The target is a DUF2277 family protein from Nocardia, and the binder is an antibody Fv with heavy and light variable domains.

Target sequence: MSRNITVLRGLEPPATEQEIYAAAQEYVRKVGGVSGLSSTTKPAFDKAVATIAAATTTLLAELPTRGLPPTTDSPLR

Starting antibody: VH: QITLKESGPTLVKPTQTLTLTCTFSGFSLSTSGVHVSWIRQPPGKALEWLALIFWGGKQSNNPSLKSRLTVTKDTSKNQVVLTMTNMDPVDTATYYCARVIGVFLLDYWGQGTLVTVSS VL: DIQMTQSPSSLSTSVGDRVTITCRASQGIVFLVAWYQQKPGKAPKLLIYEASKLQSGVASRFSGSGSGTDFTFTISSLQPEDVATYFCQQYFSRPHTFGQGTKLEIK

Co-folded model of the target and the binder:
């Protein structure tokens, strides 16, 4: 399981942009199989991360308020 | 044709609450994935991002103004409302609403409405 | 907050000249920069997004480049109708801050 891909819904204070970005970046790195970034791979990598982070931000804003706190703390806290 | 129009008072006294309405035409606010942002521009100064209201109605406000701003949405009226409390002369600015898409890009702006705050 | 520092604050050049305006972000913002044109009394008009992509309906003489912290906006051959104020904006992190603007005039 990836260190930065954890449940962010229901955190107090709410999930930060950095926490969302870190999760997206780790997901894209893993799925994309990118171990190092070059001038040719970095643009695609960065755009994918930004797109997924934006979608995740929207998801967390749209989901109903959770009644229970997450069972696992965010790694950036 | 997509248009946004800001409406509300043009003159406000210090300490009063400002209420501005953004009305969309040619596009429905019920469209999934579309958000709305408020921006202001003091005369002769840089644009300042104020707030974002997500499609589902939650808001994210500029931290420097967070306690003063409330943004609400009424999809049945195709409107978004900005409320800003405790107005001060430094808040004199042209206020814009804008449509937000994708990775938070502002693709359509309203014409703007100048709000003057003076005693 | 991410600060966007725009340079120069004003510029006066001749029709046909190449115009270059820069923005520097106080931290890395990847490619998430937009450039706007604003004429007096009008709302900003989006010209460039993702640092280098031309918005639909915008003349090809406008372009943008850069990544990370340093971004450049260029008008390849200045036209009379390009007299305006130009702004950069980052939309990587909220609040989505703007540069202070560059007022462009023709000699």

The site lies on the target's helices, where a stretch of small residues (A50, T51, A54, T57, T58 and A61) runs between D46 and K47 at one end and E62 at the other. Another helix supplies E17, Q18 and Y21. Numbering is sequential along each chain and follows no antibody scheme.

All structures and outcomes here are computed, not measured. Each step alters the running best, initially the starting antibody, and is compared with it.

## Step 1: heavy K58R

Would heavy K58R disrupt binding to the target? Yes, predicted binding is severely disrupted. In CDR-H2, K58 rests against target A61 and hydrogen bonds to the backbone of target L63. With arginine, the antibody has no reliable placement. The charge is unchanged, so the bulkier tip may be the problem.

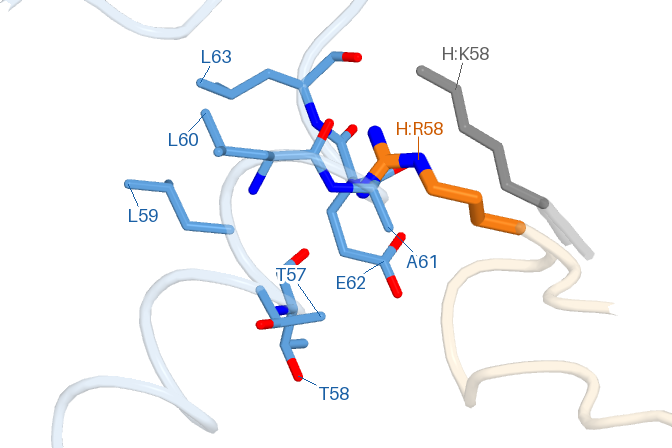
Heavy K58R is overlaid on the earlier pose, with the old side chain gray, the new one orange and target residues T57 to L63 blue. The close-ups each come from a single predicted structure, whose polar contacts are dashed; a bond that most other predictions lack is treated as absent in the text.

## Step 2: light F31N

Does light F31N weaken or strengthen the association with the target? It greatly weakens the modelled association. F31, in CDR-L1, lies against target D46, and the variant settles into no convincing complex. A small, polar asparagine probably cannot replace the ring's broad surface.

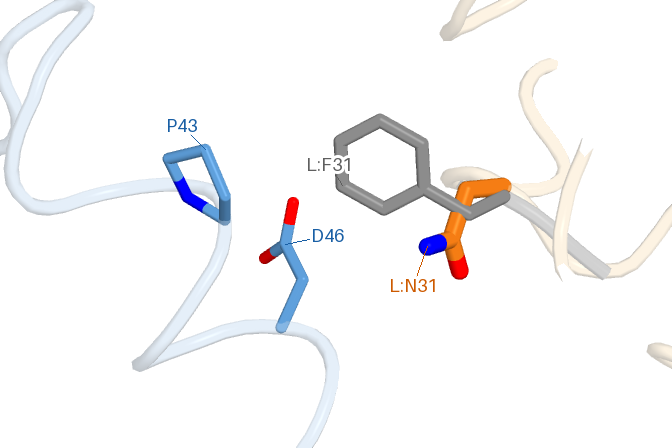
Light F31N is overlaid on the earlier pose beside target P43 and D46.

## Step 3: heavy F104L

Does heavy F104L weaken binding? Yes, predicted binding falls sharply. F104, in CDR-H3, covers target A54 and T57, while the leucine variant cannot be placed with confidence. Leucine is still hydrophobic, but may lack the reach to meet such short side chains.

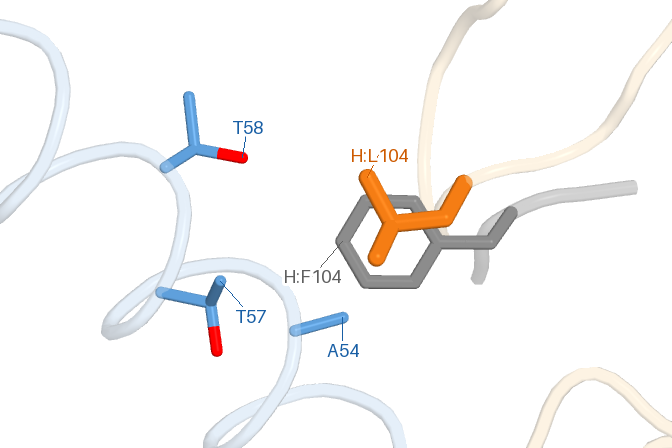
Heavy F104L appears with target A54, T57 and T58.

## Step 4: light E50A

Does light E50A reduce affinity for the target? Yes, expected affinity drops steeply. E50, in CDR-L2, forms a salt bridge with target K47. Alanine cannot, and the binding arrangement becomes uncertain. Removing the acid may also expose repulsion between target K47 and nearby light K53.

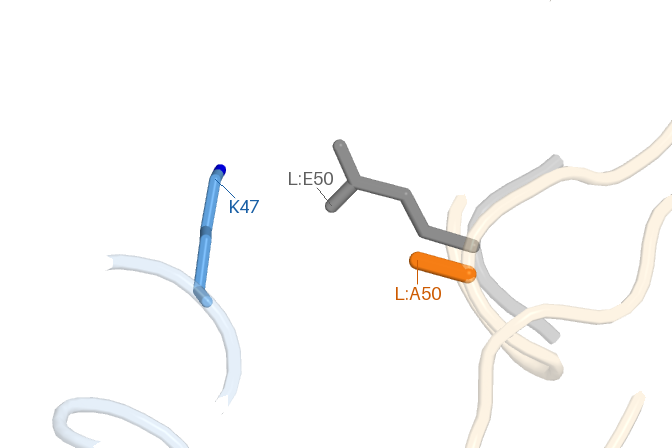
Light E50A is overlaid on the earlier pose near target K47.

## Step 5: light F31N/R94K

Would light F31N/R94K disrupt binding? Yes, badly, according to the prediction. Light F31 contacts target D46, while R94, in CDR-L3, holds target E17 through packing, a salt bridge and a backbone hydrogen bond. No dependable complex emerges for the variant. Since F31N is very damaging alone, this says little about lysine at light 94.

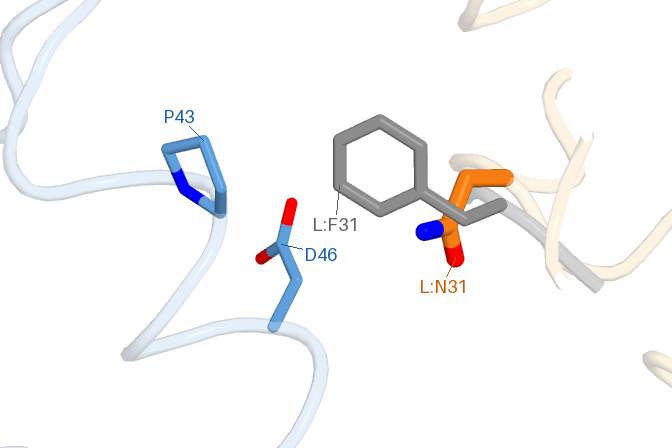
Light F31N, one of the pair, is overlaid on the earlier pose by target P43 and D46.

## Step 6: heavy F54Y

Does heavy F54Y weaken or strengthen the association? It weakens the computed association drastically. F54, in CDR-H2, sits on target T57, T58 and A61. Tyrosine adds only a hydroxyl, yet leaves the antibody's position unresolved. There may be no room or hydrogen bond partner for that group.

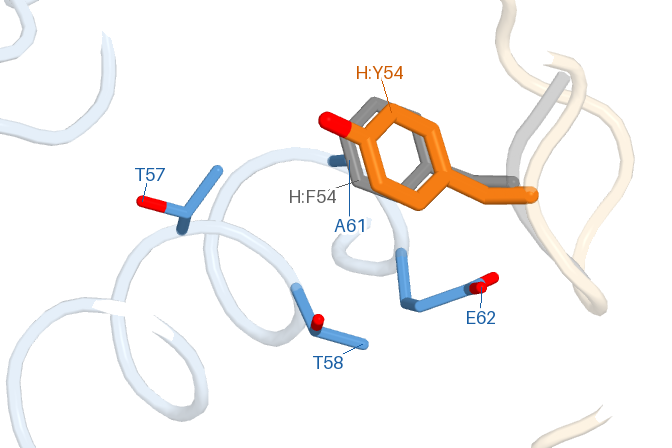
Heavy F54Y is overlaid on the earlier pose with target T57, T58, A61 and E62.

## Step 7: heavy F54N

Does heavy F54N weaken binding? Yes, by a wide predicted margin. Asparagine removes the ring that covers target T57, T58 and A61, and the variant has no clear binding mode. Together with the tyrosine result, this suggests that the methyl groups of this patch prefer a nonpolar partner.

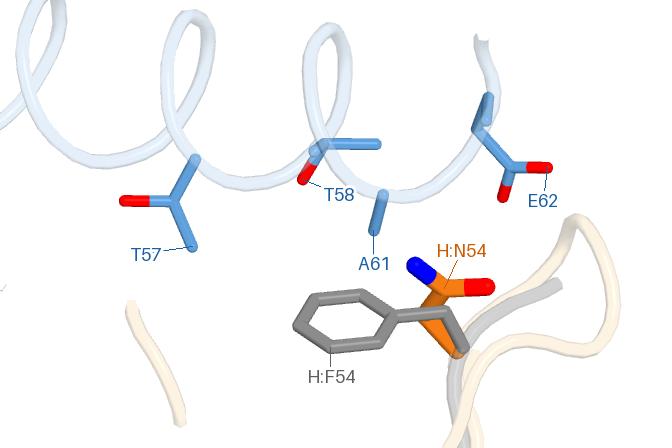
Heavy F54N is overlaid on the earlier pose with target T57, T58, A61 and E62.

## Step 8: heavy V103L

Does heavy V103L reduce affinity? No, it raises predicted affinity. Valine at this CDR-H3 position touches target A54, whereas leucine meets target A50 and T51. Light F31 also gains contact with target A50. The longer hydrophobic side chain plausibly fills the space above these small residues better. V103L joins the running best.

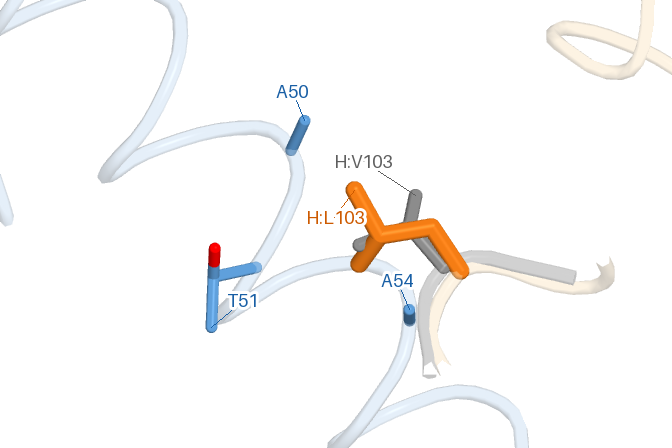
Heavy V103L appears with target A50, T51 and A54.

## Step 9: light F31L

Would light F31L disrupt binding? Yes, modelled binding suffers greatly. The CDR-L1 ring now spans target D46, K47 and A50, and with leucine the complex is poorly defined. Both polar and aliphatic replacements fare badly, which points to a need for the ring's size or flat shape.

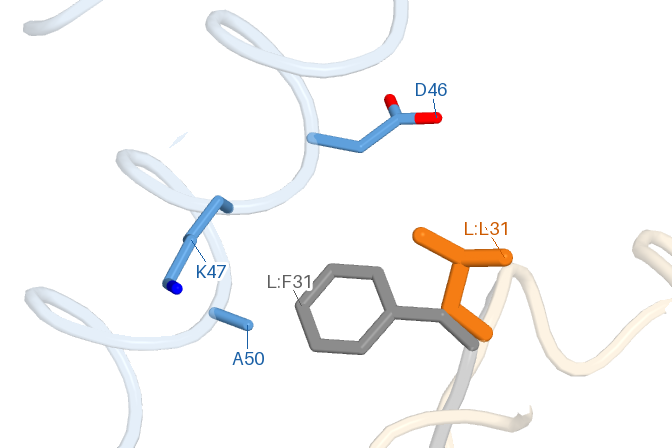
Light F31L is overlaid on the earlier pose beside target D46, K47 and A50.

## Step 10: heavy F104L/light S93A

Does heavy F104L/light S93A weaken or strengthen the association? It leaves the predicted association far weaker. The pair removes the ring over target A54 and T57, along with the CDR-L3 hydroxyl that hydrogen bonds to target E17. No trustworthy placement results. F104L could explain the loss by itself, so the effect of S93A is unknown.

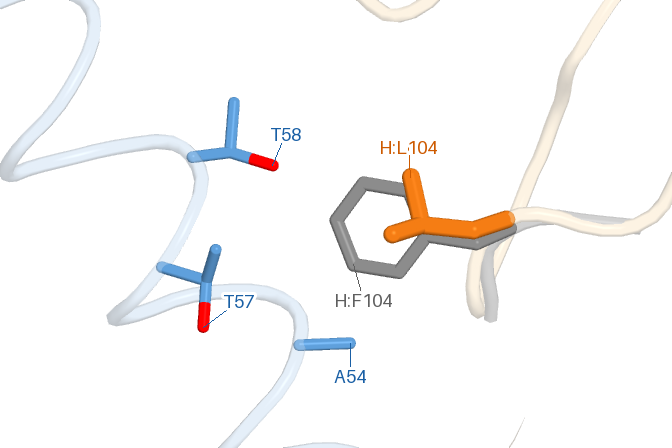
Heavy F104L, one of the pair, is overlaid on the earlier pose by target A54, T57 and T58.

## Step 11: light S93F

Does light S93F weaken binding? No, it greatly strengthens predicted binding. Serine's hydrogen bond to target E17 gives way to a ring lying across target E17, Q18 and Y21. Even glutamate and glutamine have carbon stems that a ring can cover, and tyrosine offers an aromatic partner. This broader contact apparently outweighs losing both the serine bond and the one from heavy K58 to the target L63 backbone. S93F is carried forward alongside heavy V103L.

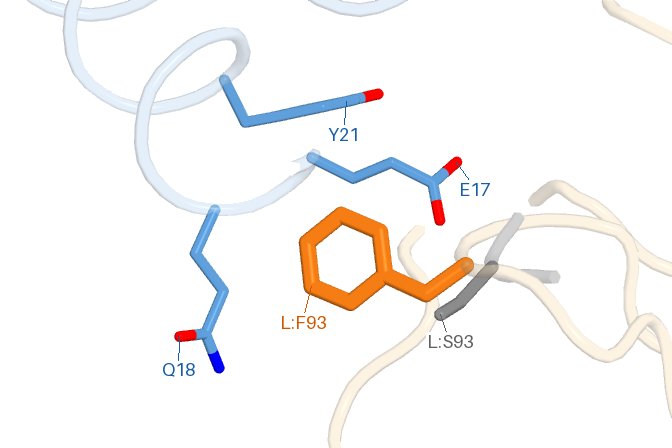
Light S93F appears with target E17, Q18 and Y21.

## Step 12: heavy F54L/G56K

Does heavy F54L/G56K reduce affinity? Yes, it reduces computed affinity. In CDR-H2, F54 presses on target T57 and A61, but leucine only grazes A61. Lysine lies against target E62 in place of glycine's backbone hydrogen bond, and heavy W55 trades its own backbone bond to E62 for a different hydrogen bond. Either thinner packing or the rearranged bonds could be responsible.

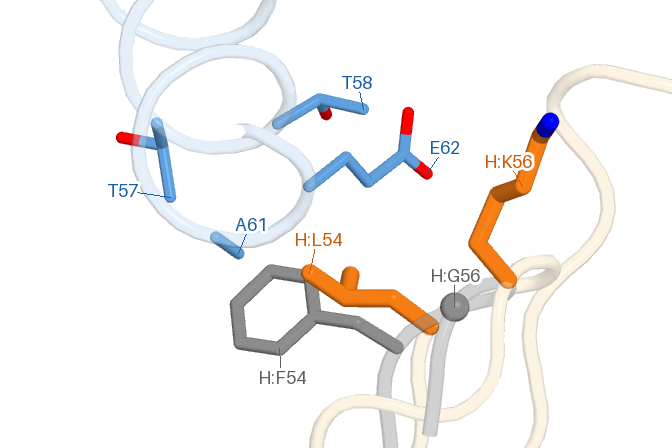
Heavy F54L/G56K appears with target T57, T58, A61 and E62.

## Step 13: heavy F104L

Would heavy F104L disrupt binding in the current running best? Yes, predicted binding weakens, though less than in step 3. Leucine gives up the ring's hold on target A54 and T57 and makes no lasting contact of its own. Heavy W55 also loses its backbone hydrogen bond to target E62. The substitutions kept since step 3 may cushion the loss.

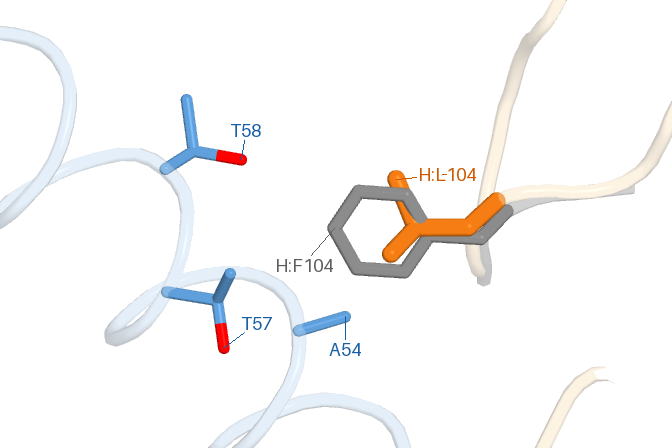
Heavy F104L is shown beside target A54, T57 and T58.

## Step 14: light E50Y

Does light E50Y weaken or strengthen the association? It makes the modelled association much weaker. The salt bridge to target K47 disappears, and tyrosine finds no consistent partner. Across the interface, heavy W55 and G56 lose their backbone hydrogen bonds to target E62. With both small and large neutral replacements doing poorly, the negative charge is probably what matters.

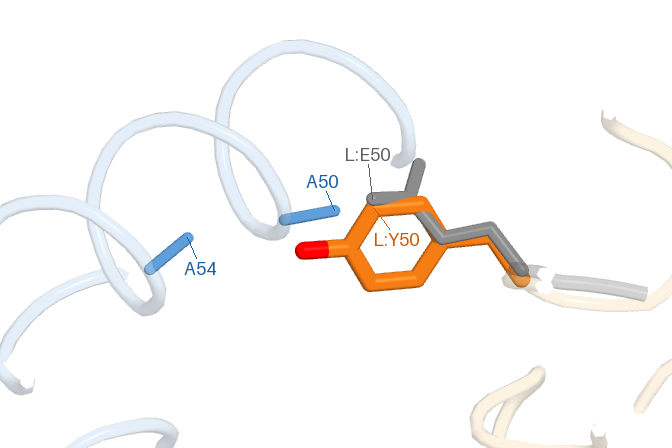
Light E50Y appears near target A50 and A54, with the old binder overlaid on the new pose.

## Step 15: heavy F54N/light R94N

Does heavy F54N/light R94N weaken binding? Yes, it is predicted to do so severely. The pair takes away the ring on target T57 and A61 and the positive charge paired with target E17, leaving the antibody's placement in doubt. F54N alone is very costly in step 7, so the share due to R94N remains open.

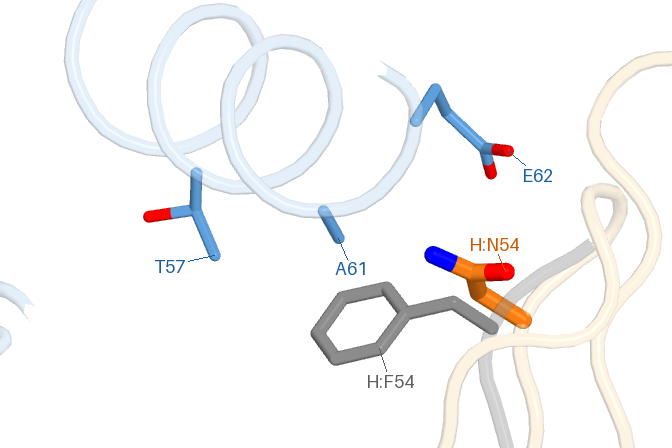
Heavy F54N, one of the pair, is overlaid on the earlier pose by target T57, A61 and E62.

## Step 16: heavy W55R/light V30T

Does heavy W55R/light V30T reduce affinity? No, it raises expected affinity. In CDR-H2, tryptophan's packing and backbone hydrogen bond with target E62 give way to an arginine salt bridge, while heavy G56 loses its backbone bond to E62. In CDR-L1, threonine rests on target D46 as valine does. The charge pair is a plausible cause, and a polar threonine may suit its acidic neighbour, but neither substitution is tested alone. Both are kept.

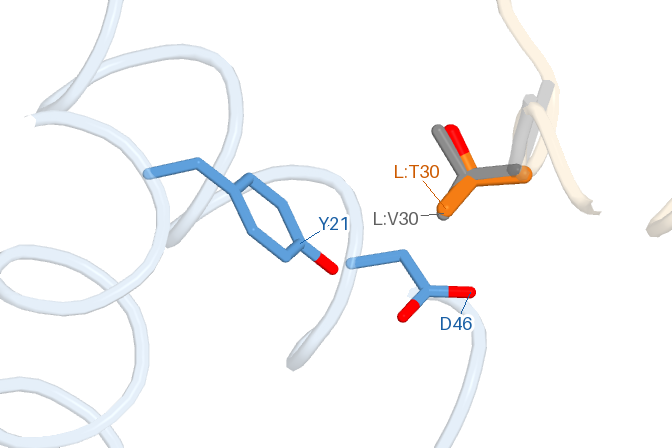
Light V30T, one of the pair, appears with target Y21 and D46.

## What the predictions favor

The best design overall carries heavy W55R/V103L and light V30T/S93F. Its interface is confidently modelled, and it is predicted to bind far better than the starting antibody.

Final sequence: VH: QITLKESGPTLVKPTQTLTLTCTFSGFSLSTSGVHVSWIRQPPGKALEWLALIFRGGKQSNNPSLKSRLTVTKDTSKNQVVLTMTNMDPVDTATYYCARVIGLFLLDYWGQGTLVTVSS VL: DIQMTQSPSSLSTSVGDRVTITCRASQGITFLVAWYQQKPGKAPKLLIYEASKLQSGVASRFSGSGSGTDFTFTISSLQPEDVATYFCQQYFFRPHTFGQGTKLEIK

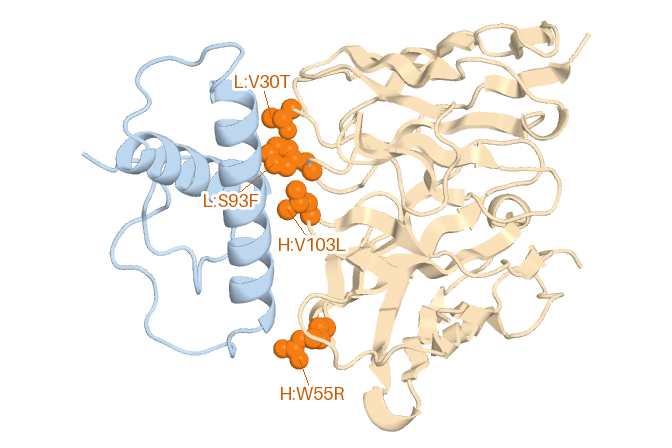
The whole final complex shows the target in pale blue, the binder in pale orange and the side chains that differ from the start as orange spheres.

Over the target's alanines and threonines, the predictions favor large nonpolar side chains: heavy F54 on target T57 and A61, heavy F104 on A54 and T57, and heavy L103, which ends up on K47 and A50. Rings suit the light chain too, with F31 across target D46, K47 and A50, and F93, the source of the largest gain, across target E17, Q18 and Y21.

Around this packing, they favor opposite charges. Light E50 facing target K47 has the most direct support. Heavy R55 pairs with target E62 and light R94 with target E17, though neither antibody position is varied alone.

The changes to avoid are replacing phenylalanine with something smaller at heavy 54, heavy 104 or light 31, and removing the acid at light 50. Even conservative substitutions deserve caution, since tyrosine at heavy 54 and arginine at heavy 58 both carry large predicted costs.